Side-chain substitutions in a minibinder against a Nonlabens L,D-transpeptidase

The target, an L,D-transpeptidase family protein from Nonlabens sp., had this sequence: MYKLIFFLLSLLLLSGCKNTKIKKVEIIPVTKIIDSLNYSKSELTLLIDKSDYQLSVLSGKNVVKVNPVVFGTDPVKDKLMEGDRRIPEGSFKVRDFYPHKSWSKFIWINYPTEESFEKHNAAKESNMIDELASIGGEIGIHGTPLGKESLVLSKINWTWGCISMTNKDINDLYQIINKDMIIKFKK

The starting design was a 69-residue minibinder: MKTAAEFVAMSEDELIDYFDENPDLDELFEILLEAYAQARAAGQDLERFQYAFAHLMTRMMEQADAERQ

Predicted complex (target, then binder):
């Protein structure tokens, strides 16, 4: 008799969630992660993986945080010219960063680089692009219009050539951005 | 207002023209989001929808800027 009651009480304890309600998904600030790991803010880099739709914050080879991102409306090919709606591949640096009225924040990268010009000019020489094409500029990472974060969460490549994050995620990322921070874009 | 299934059947140019004729940009966004999900589930090419989203977001930014004036 009491062994069955004790077993039932033991089973109730194994169901284990009496004080745990379904919690909102909590986003751990990147600043808390680097503080807890004793990483230097000045040594952080960014890796953007175009095929995986991810922006990773790195300390050396260590992954600190991964953020979902989306791209321009032609997301696969490497950028060759203004208006091609593509994301450049290669190594870049943060040029500037500032709040943005429409997209929460804008993190400006130093496209075009010397390597950008090499690709652009080779494309002209091979007749892949118009000889009068401009190389472009004003490439960066930004949020979304207010209330449109589902664009990022649904992996919708909606930009004209920039990287888009949710507004929550870019506001978090912005806290560790510095001028000349290395940003690498891979395929 | 057209349905998500009707958007799935439309070309890029037809979507752009329809959006330019309709001022209810938030409703268009929600229908387009559903159409995108349907097209993705059906294994269709999604490029026309991505372009349509980019256009719609540009329209929303222009509307917001005009209202601030």
């Amino acid at each position: 008799m009491y062994k069955l009651i004790f077993f039932l009480l033991s089973l109730l304890l194994l169901s284990g969630c009496k004080n745990t309600k379904i919690k909102k998904v909590e986003i751990i600030p990147v600043t808390k992660i680097i503080d807890s790991l004793n990483y230097s803010k000045s040594e952080l880099t960014l890796l953007i993986d175009k095929s995986d739709y991810q922006l990773s914050v790195l300390s050396g080879k260590n992954v600190v945080k991964v953020n979902p991102v989306v791209f321009g409306t032609d997301p696969v090919k490497d950028k060759l010219m203004e208006g091609d709606r593509r994301i450049p591949e290669g190594s870049f640096k943060v040029r500037d960063f500032y709040p943005h009225k429409s997209w929460s924040k804008f993190i400006w990268i130093n496209y075009p680089t010397e390597e950008s010009f090499e690709k652009h000019n080779a494309a002209k020489e091979s007749n892949m692009i118009d000889e009068l094409a401009s190389i472009g500029g004003e490439i960066g990472i930004h949020g979304t219009p207010l209330g449109k974060e589902s664009l990022v969460l649904s992996k919708i490549n909606w930009t004209w050539g920039c990287i888009s994050m949710t507004n929550k995620d870019i506001n978090d990322l912005y806290q560790i951005i510095n001028k000349d921070m290395i940003i690498k874009f891979k395929k | 207002m057209k349905t998500a299934a009707e958007f799935v059947a439309m070309s890029e140019d037809e979507l752009i023209d329809y959006f330019d004729e309709n001022p209810d940009l938030d409703e268009l966004f929600e229908i387009l989001l559903e159409a995108y999900a349907q097209a993705r589930a059906a294994g269709q090419d999604l490029e026309r929808f991505q372009y349509a989203f980019a256009h719609l977001m540009t329209r929303m930014m222009e509307q917001a800027d005009a209202e601030r004036q």

The target site combined a helical patch (Ser150, Leu151, Ser154) with loop residues including Thr73, Arg85, Lys101, Ser102, Lys148, Ile156, Asn157, Trp158 and Trp160. The binder met it with its third and fourth helices. Below, residues numbered up to 69 are the binder's, and all higher numbers are the target's. The structures and binding effects described were all computed, not measured in a laboratory. Each mutant was built from the running best and compared with it.

The first mutant was Phe29Thr + Arg40Tyr + Phe53Tyr. Phe29 had rested against Lys148 and Leu151, Arg40 had hydrogen-bonded to the Ser154 backbone, and Phe53 had touched Leu151 and Ile156. Predicted affinity was far lower, and no reliable binding mode emerged. Shrinking one neighbor of Leu151 and making another more polar may have spoiled a hydrophobic patch, though the change at 40 could also have mattered.

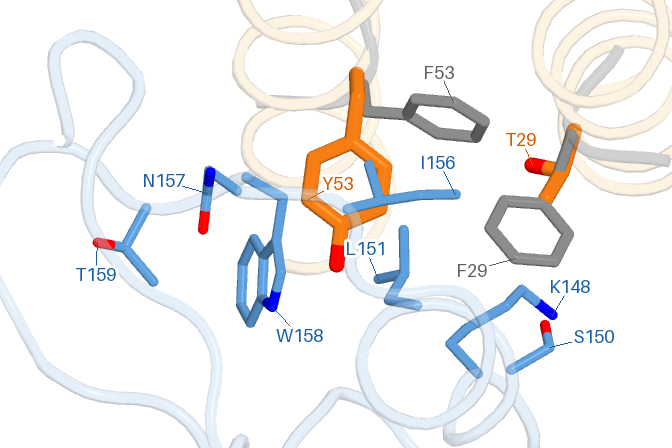
Phe53Tyr and Phe29Thr laid onto the earlier pose near Lys148, Leu151 and Ile156, with old side chains gray, new ones orange and target residues blue. Throughout, dashed lines are the polar contacts of just the one model drawn; the text counts only contacts that most of the models share.

Phe29Tyr + Met61Gln changed the ring beside Lys148 and Leu151 and a fourth-helix methionine lying against Ser102 and Trp103. The pair was predicted to stabilize the complex and became the running best. Tyr29 kept both partners and Gln61 hydrogen-bonded to Ser102, while Met57 lost touch with Lys148. An amide plausibly suited the serine better than methionine had, but the two substitutions were not separated.

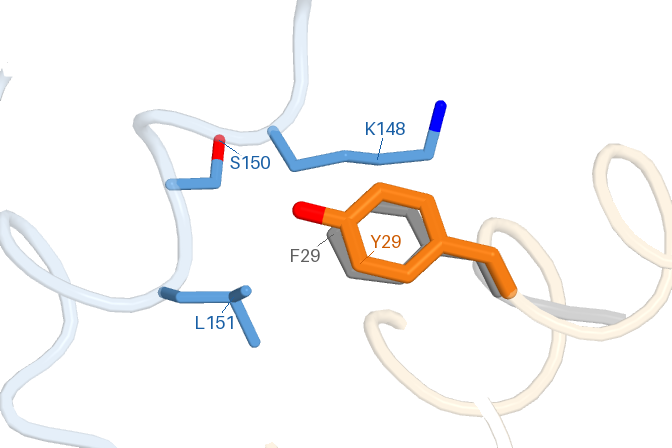
Phe29Tyr beside the target's Lys148, Ser150 and Leu151.

Asp26Glu + Tyr36Phe + Met57Ile altered a salt bridge to Lys148, a ring against Ile156, and a side chain among Pro145, Leu151 and Trp158. The combination was predicted to be neutral and was not kept. Each new residue preserved its predecessor's contacts, and Ile57 also reached Lys148, while Arg68 stopped resting on Lys101. Similar chemistry apparently did similar work.

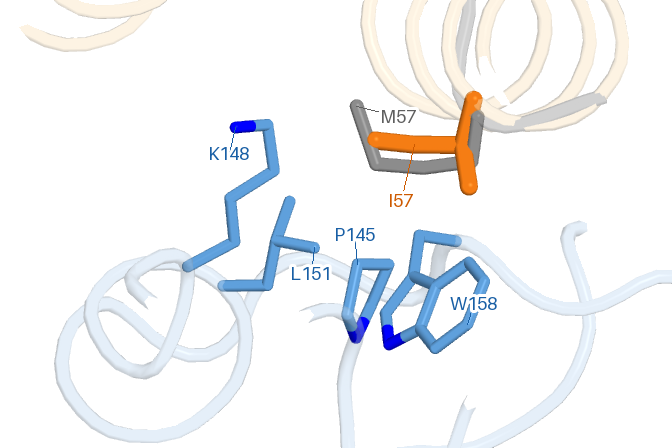
Met57Ile among Pro145, Lys148, Leu151 and Trp158.

In Tyr29Glu + Ala54Pro, the replaced residues were the ring on Lys148 and Leu151 and a small fourth-helix residue against Trp158 and Trp160. This mutant ranked far lower and could not be placed on the target with confidence. Glutamate offers leucine little nonpolar surface, and proline lacks the backbone NH that a helix uses, so either could have been responsible.

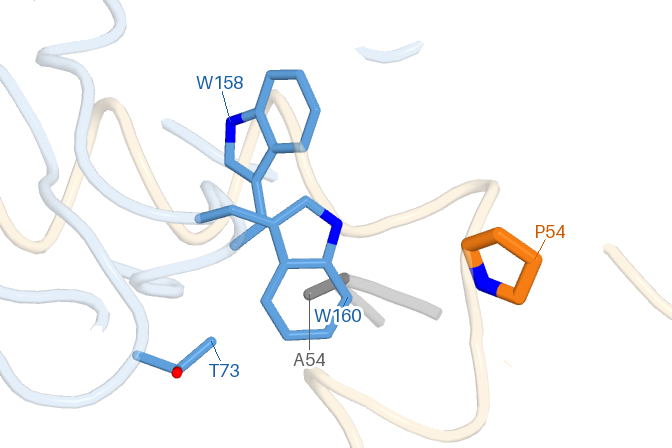
Ala54Pro laid onto the earlier pose, near Thr73, Trp158 and Trp160.

Tyr29Phe + Tyr51Arg + Ala54Pro involved the same two positions plus Tyr51, which had lain against Arg85 and Trp160. It was predicted to be strongly deleterious. Phe29 kept its partners, and Pro54 touched both tryptophans and Thr73, but Arg51 put a positive charge beside Arg85. Gln50 also lost its side-chain hydrogen bond to Asn157. Repulsion and helix strain were both plausible causes.

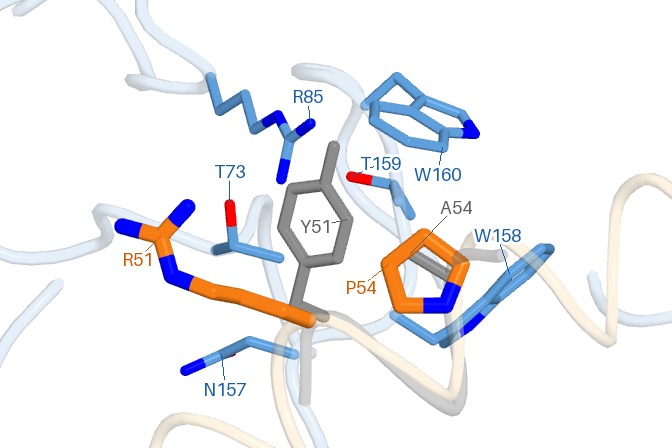
Ala54Pro and Tyr51Arg with Thr73, Arg85, Trp158 and Trp160.

Leu33Phe + Met57Phe + Met60Pro replaced residues touching, respectively, Ser150, the Pro145/Leu151/Trp158 cluster, and Lys148. Predicted affinity fell sharply. Both phenylalanines reached additional target residues, but the binder moved, Pro60 only grazed Trp160, and the hydrogen bonds of Gln50 and Gln61 disappeared. The bulky rings or the helical proline may have pushed the fourth helix out of position.

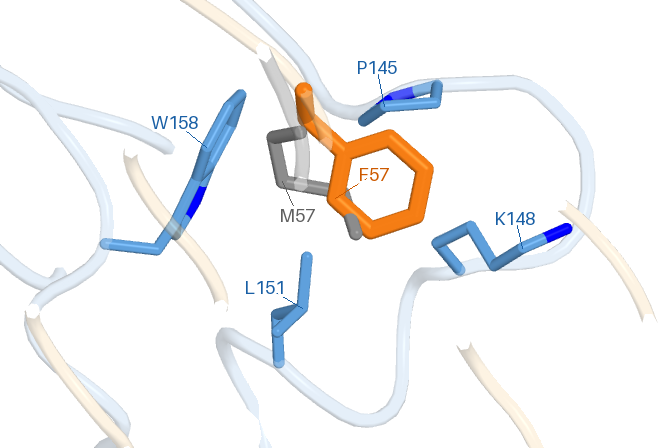
Met57Phe among Pro145, Lys148, Leu151 and Trp158.

Pro23Glu + Ala42Gln changed a loop residue and a third-helix residue, neither in lasting contact with the target. The mutant ranked about level with the running best and was set aside. The new side chains also stayed clear of the target, which probably explained the indifference.

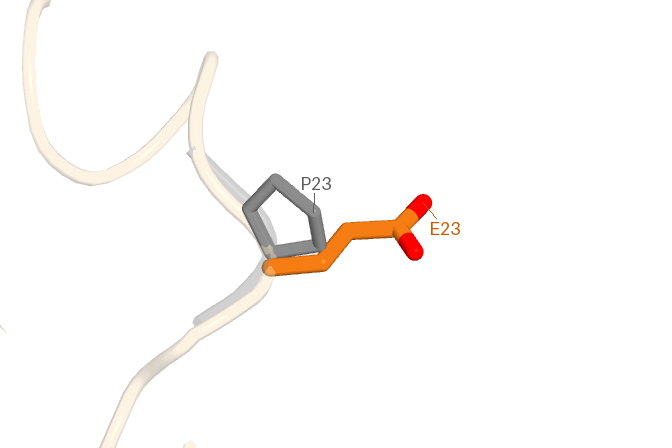
Pro23Glu, with no target residue close enough to be drawn.

Gln50His + Met57Asp + Thr58Ile came next. Gln50 had hydrogen-bonded to the backbone and side chain of Asn157, Met57 had sat against Pro145, Leu151 and Trp158, and Thr58 had hydrogen-bonded to Trp160. The set was predicted to destabilize the complex severely, and it yielded no trustworthy structure of the pair. A carboxylate among nonpolar residues was a likely liability, as was the loss of the threonine hydroxyl.

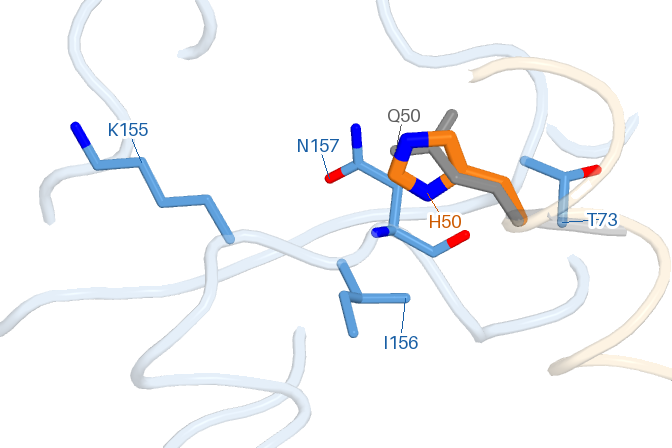
Gln50His laid onto the earlier pose, near Thr73, Ile156 and Asn157.

Gln50Arg + Asp65Ala + Arg68Gln changed the partner of Asn157, an aspartate by then without a stable target contact, and an arginine close to the like-charged Lys101. Predicted affinity was lower. Gln68 hydrogen-bonded to Lys101, but Arg50 merely leaned on Thr73 and Asn157. Losing the hydrogen bonds at 50 may have outweighed any relief at 68.

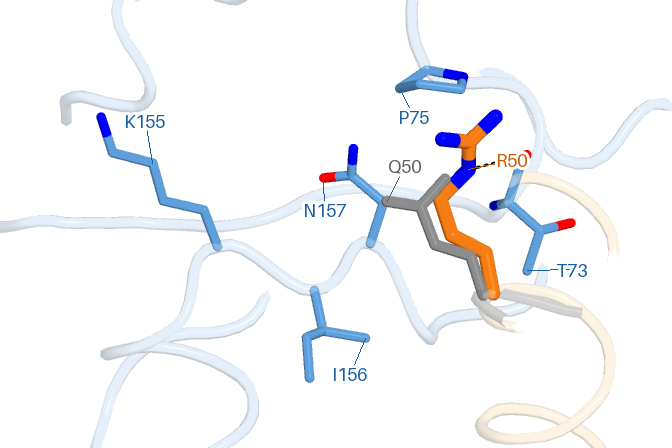
Gln50Arg beside Thr73, Pro75 and Asn157.

Tyr29Phe + Arg40Tyr + Tyr51Phe altered the ring on Lys148 and Leu151, the arginine bonded to the Ser154 backbone, and the ring on Arg85 and Trp160. The mutant ranked much lower. Both phenylalanines retained their partners, whereas Tyr40 made no persistent contact and Leu33 left Ser150. The missing arginine hydrogen bond was the most visible suspect, although two hydroxyls had also gone.

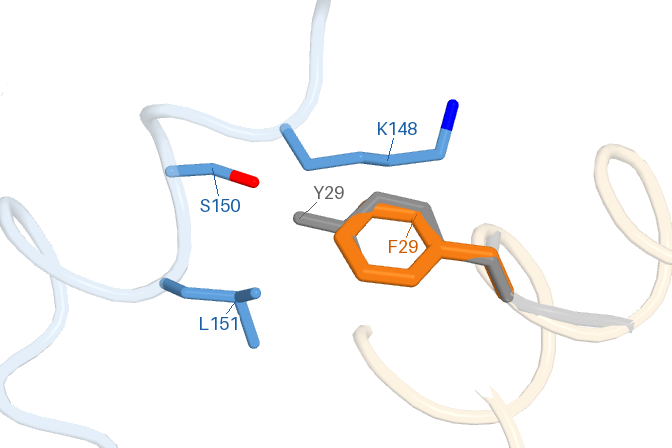
Tyr29Phe near Lys148, Ser150 and Leu151, with the old binder laid onto the new pose.

Tyr29Trp + Tyr36Val + Arg68Trp replaced the rings on Leu151 and Ile156, along with the arginine beside Lys101. A large drop in affinity was predicted, with no dependable placement of the binder. Tryptophan may have been too large at 29 or valine too short at 36, but there were no contacts to test either idea against.

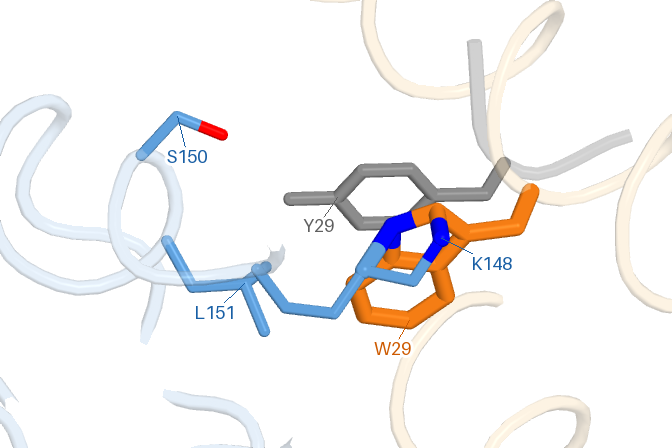
Tyr29Trp with Lys148, Ser150 and Leu151.

Asp26Glu + Glu27Gly + Tyr36Phe revisited the salt bridge to Lys148 and the ring on Ile156, and changed a third-helix glutamate that did not engage the target. It was predicted to be beneficial and became the running best. Glu26 and Phe36 kept the old contacts, and Gly27 made none. Elsewhere, Arg40 gained a hydrogen bond to the Lys155 backbone and Glu47 formed a salt bridge with Arg85, which may have supplied the gain. Asp26Glu and Tyr36Phe had also appeared in a neutral mutant, so the difference lay in adding Gly27, retaining Met57, or both.

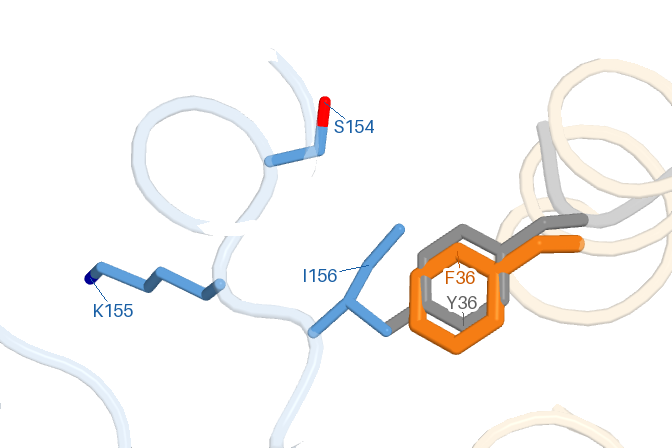
Tyr36Phe beside Ser154, Lys155 and Ile156.

Glu12Leu + Phe19Ile + Gln50Asn changed two second-helix residues away from the target and the glutamine bonded to Asn157. This mutant ranked higher, and all three substitutions were carried forward. Asn50 kept the backbone hydrogen bond to Asn157 and touched Thr73, but gave up the side-chain bond, and Glu47 came near the like-charged Asp74. These contacts did not clearly explain the gain. The shorter amide may have fitted better, or Leu12 and Ile19 may have acted through the binder's fold.

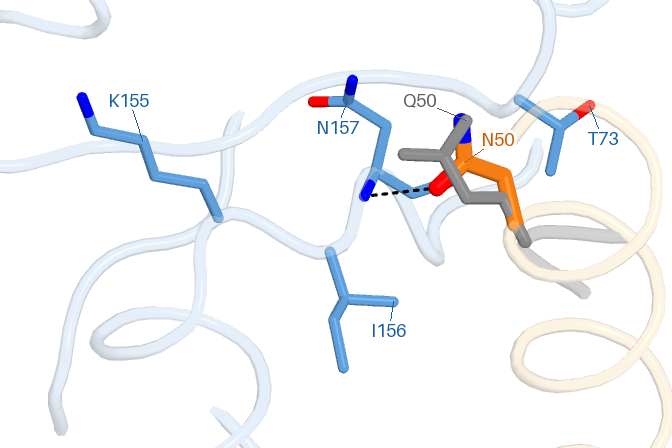
Gln50Asn with Thr73, Ile156 and Asn157.

Glu26Arg + Tyr29Phe + Phe36Asn altered the salt bridge to Lys148 and the rings on Leu151 and Ile156. The changes were predicted to destabilize the complex. Arg26 no longer engaged the target, while Phe29 and Asn36 kept their neighbors. Charge reversal beside a lysine was a likely cost, and a small polar residue probably covered Ile156 less well.

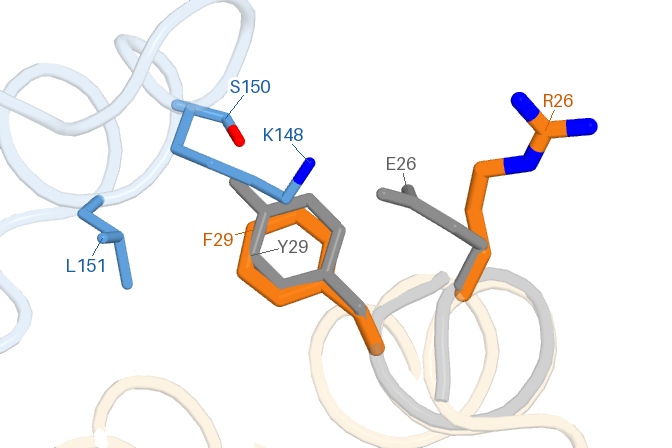
Tyr29Phe and Glu26Arg near Lys148, Ser150 and Leu151.

Ala54Val + Thr58Leu + Arg68Glu replaced the alanine against both tryptophans, the threonine bonded to Trp160, and the arginine near Lys101. Predicted affinity was much lower. Glu68 formed a salt bridge with Lys101 and Val54 still met both tryptophans, but the binder settled differently, Leu58 hardly reached Trp160, and Tyr51 lost contact with it. A favorable charge pair apparently could not offset a disturbed fit around Trp160.

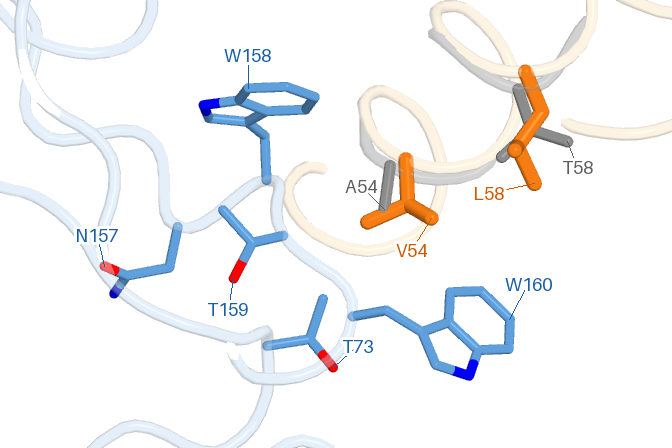
Ala54Val and Thr58Leu near Thr73, Trp158 and Trp160.

Arg40Ala + Ala54Phe changed the arginine bonded to the Ser154 and Lys155 backbones and the alanine against Trp158 and Trp160. The pair was predicted to be deleterious. Ala40 fell short of the target, and although Phe54 touched both tryptophans and Thr159, Thr58 lost its hydrogen bond to Trp160. The added ring surface seemingly did not repay the lost hydrogen bonds.

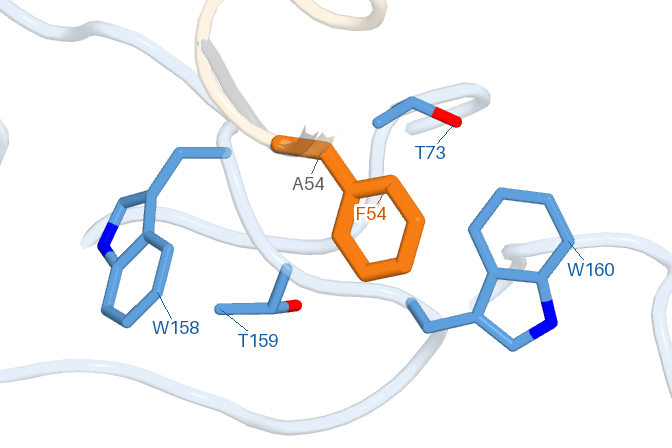
Ala54Phe near Trp158, Thr159 and Trp160, with the old binder laid onto the new pose.

The best design overall carried Glu12Leu + Phe19Ile + Asp26Glu + Glu27Gly + Phe29Tyr + Tyr36Phe + Gln50Asn + Met61Gln. It ranked far higher than the start and had a confidently predicted interface. Its sequence was: MKTAAEFVAMSLDELIDYIDENPDLEGLYEILLEAFAQARAAGQDLERFNYAFAHLMTRMQEQADAERQ

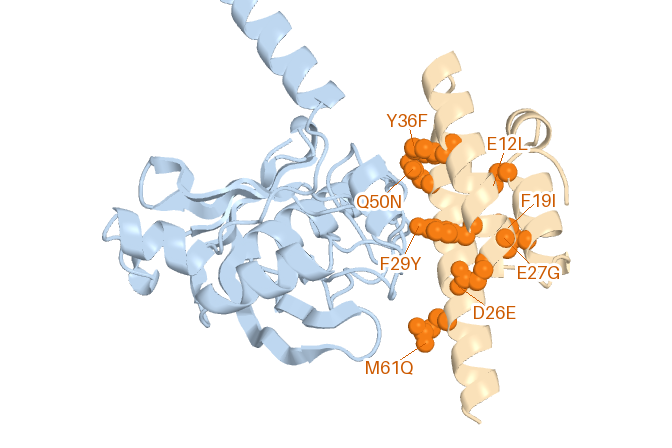
The whole final complex, with the target pale blue, the binder pale orange and side chains that differ from the start as orange spheres.

Because substitutions always came in groups, the preferences at single positions remained inferences. The predictions favored nonpolar cover for the target's Leu151, Ile156 and Trp158: tyrosine at binder position 29, phenylalanine at 36 and 53, and methionine at 57, where isoleucine also seemed tolerated. Around Trp160 they favored Tyr51, a small Ala54 and the hydroxyl of Thr58. The preferred polar partners were an acid at 26 for Lys148, Arg40 for the backbone of Ser154 and Lys155, an amide at 50 for the Asn157 backbone, and Gln61 for Ser102.

The predictions argued against proline in the fourth helix, larger residues at 54, a charge or ring at 57, and positive charges facing Lys148 or Arg85. Every mutant that gave up Arg40 or Thr58 ranked lower, and giving Lys101 a better partner at 68 never rescued losses elsewhere. Overall, the models favored modest changes that preserved the hydrophobic patch and the hydrogen bonds to the target's backbone.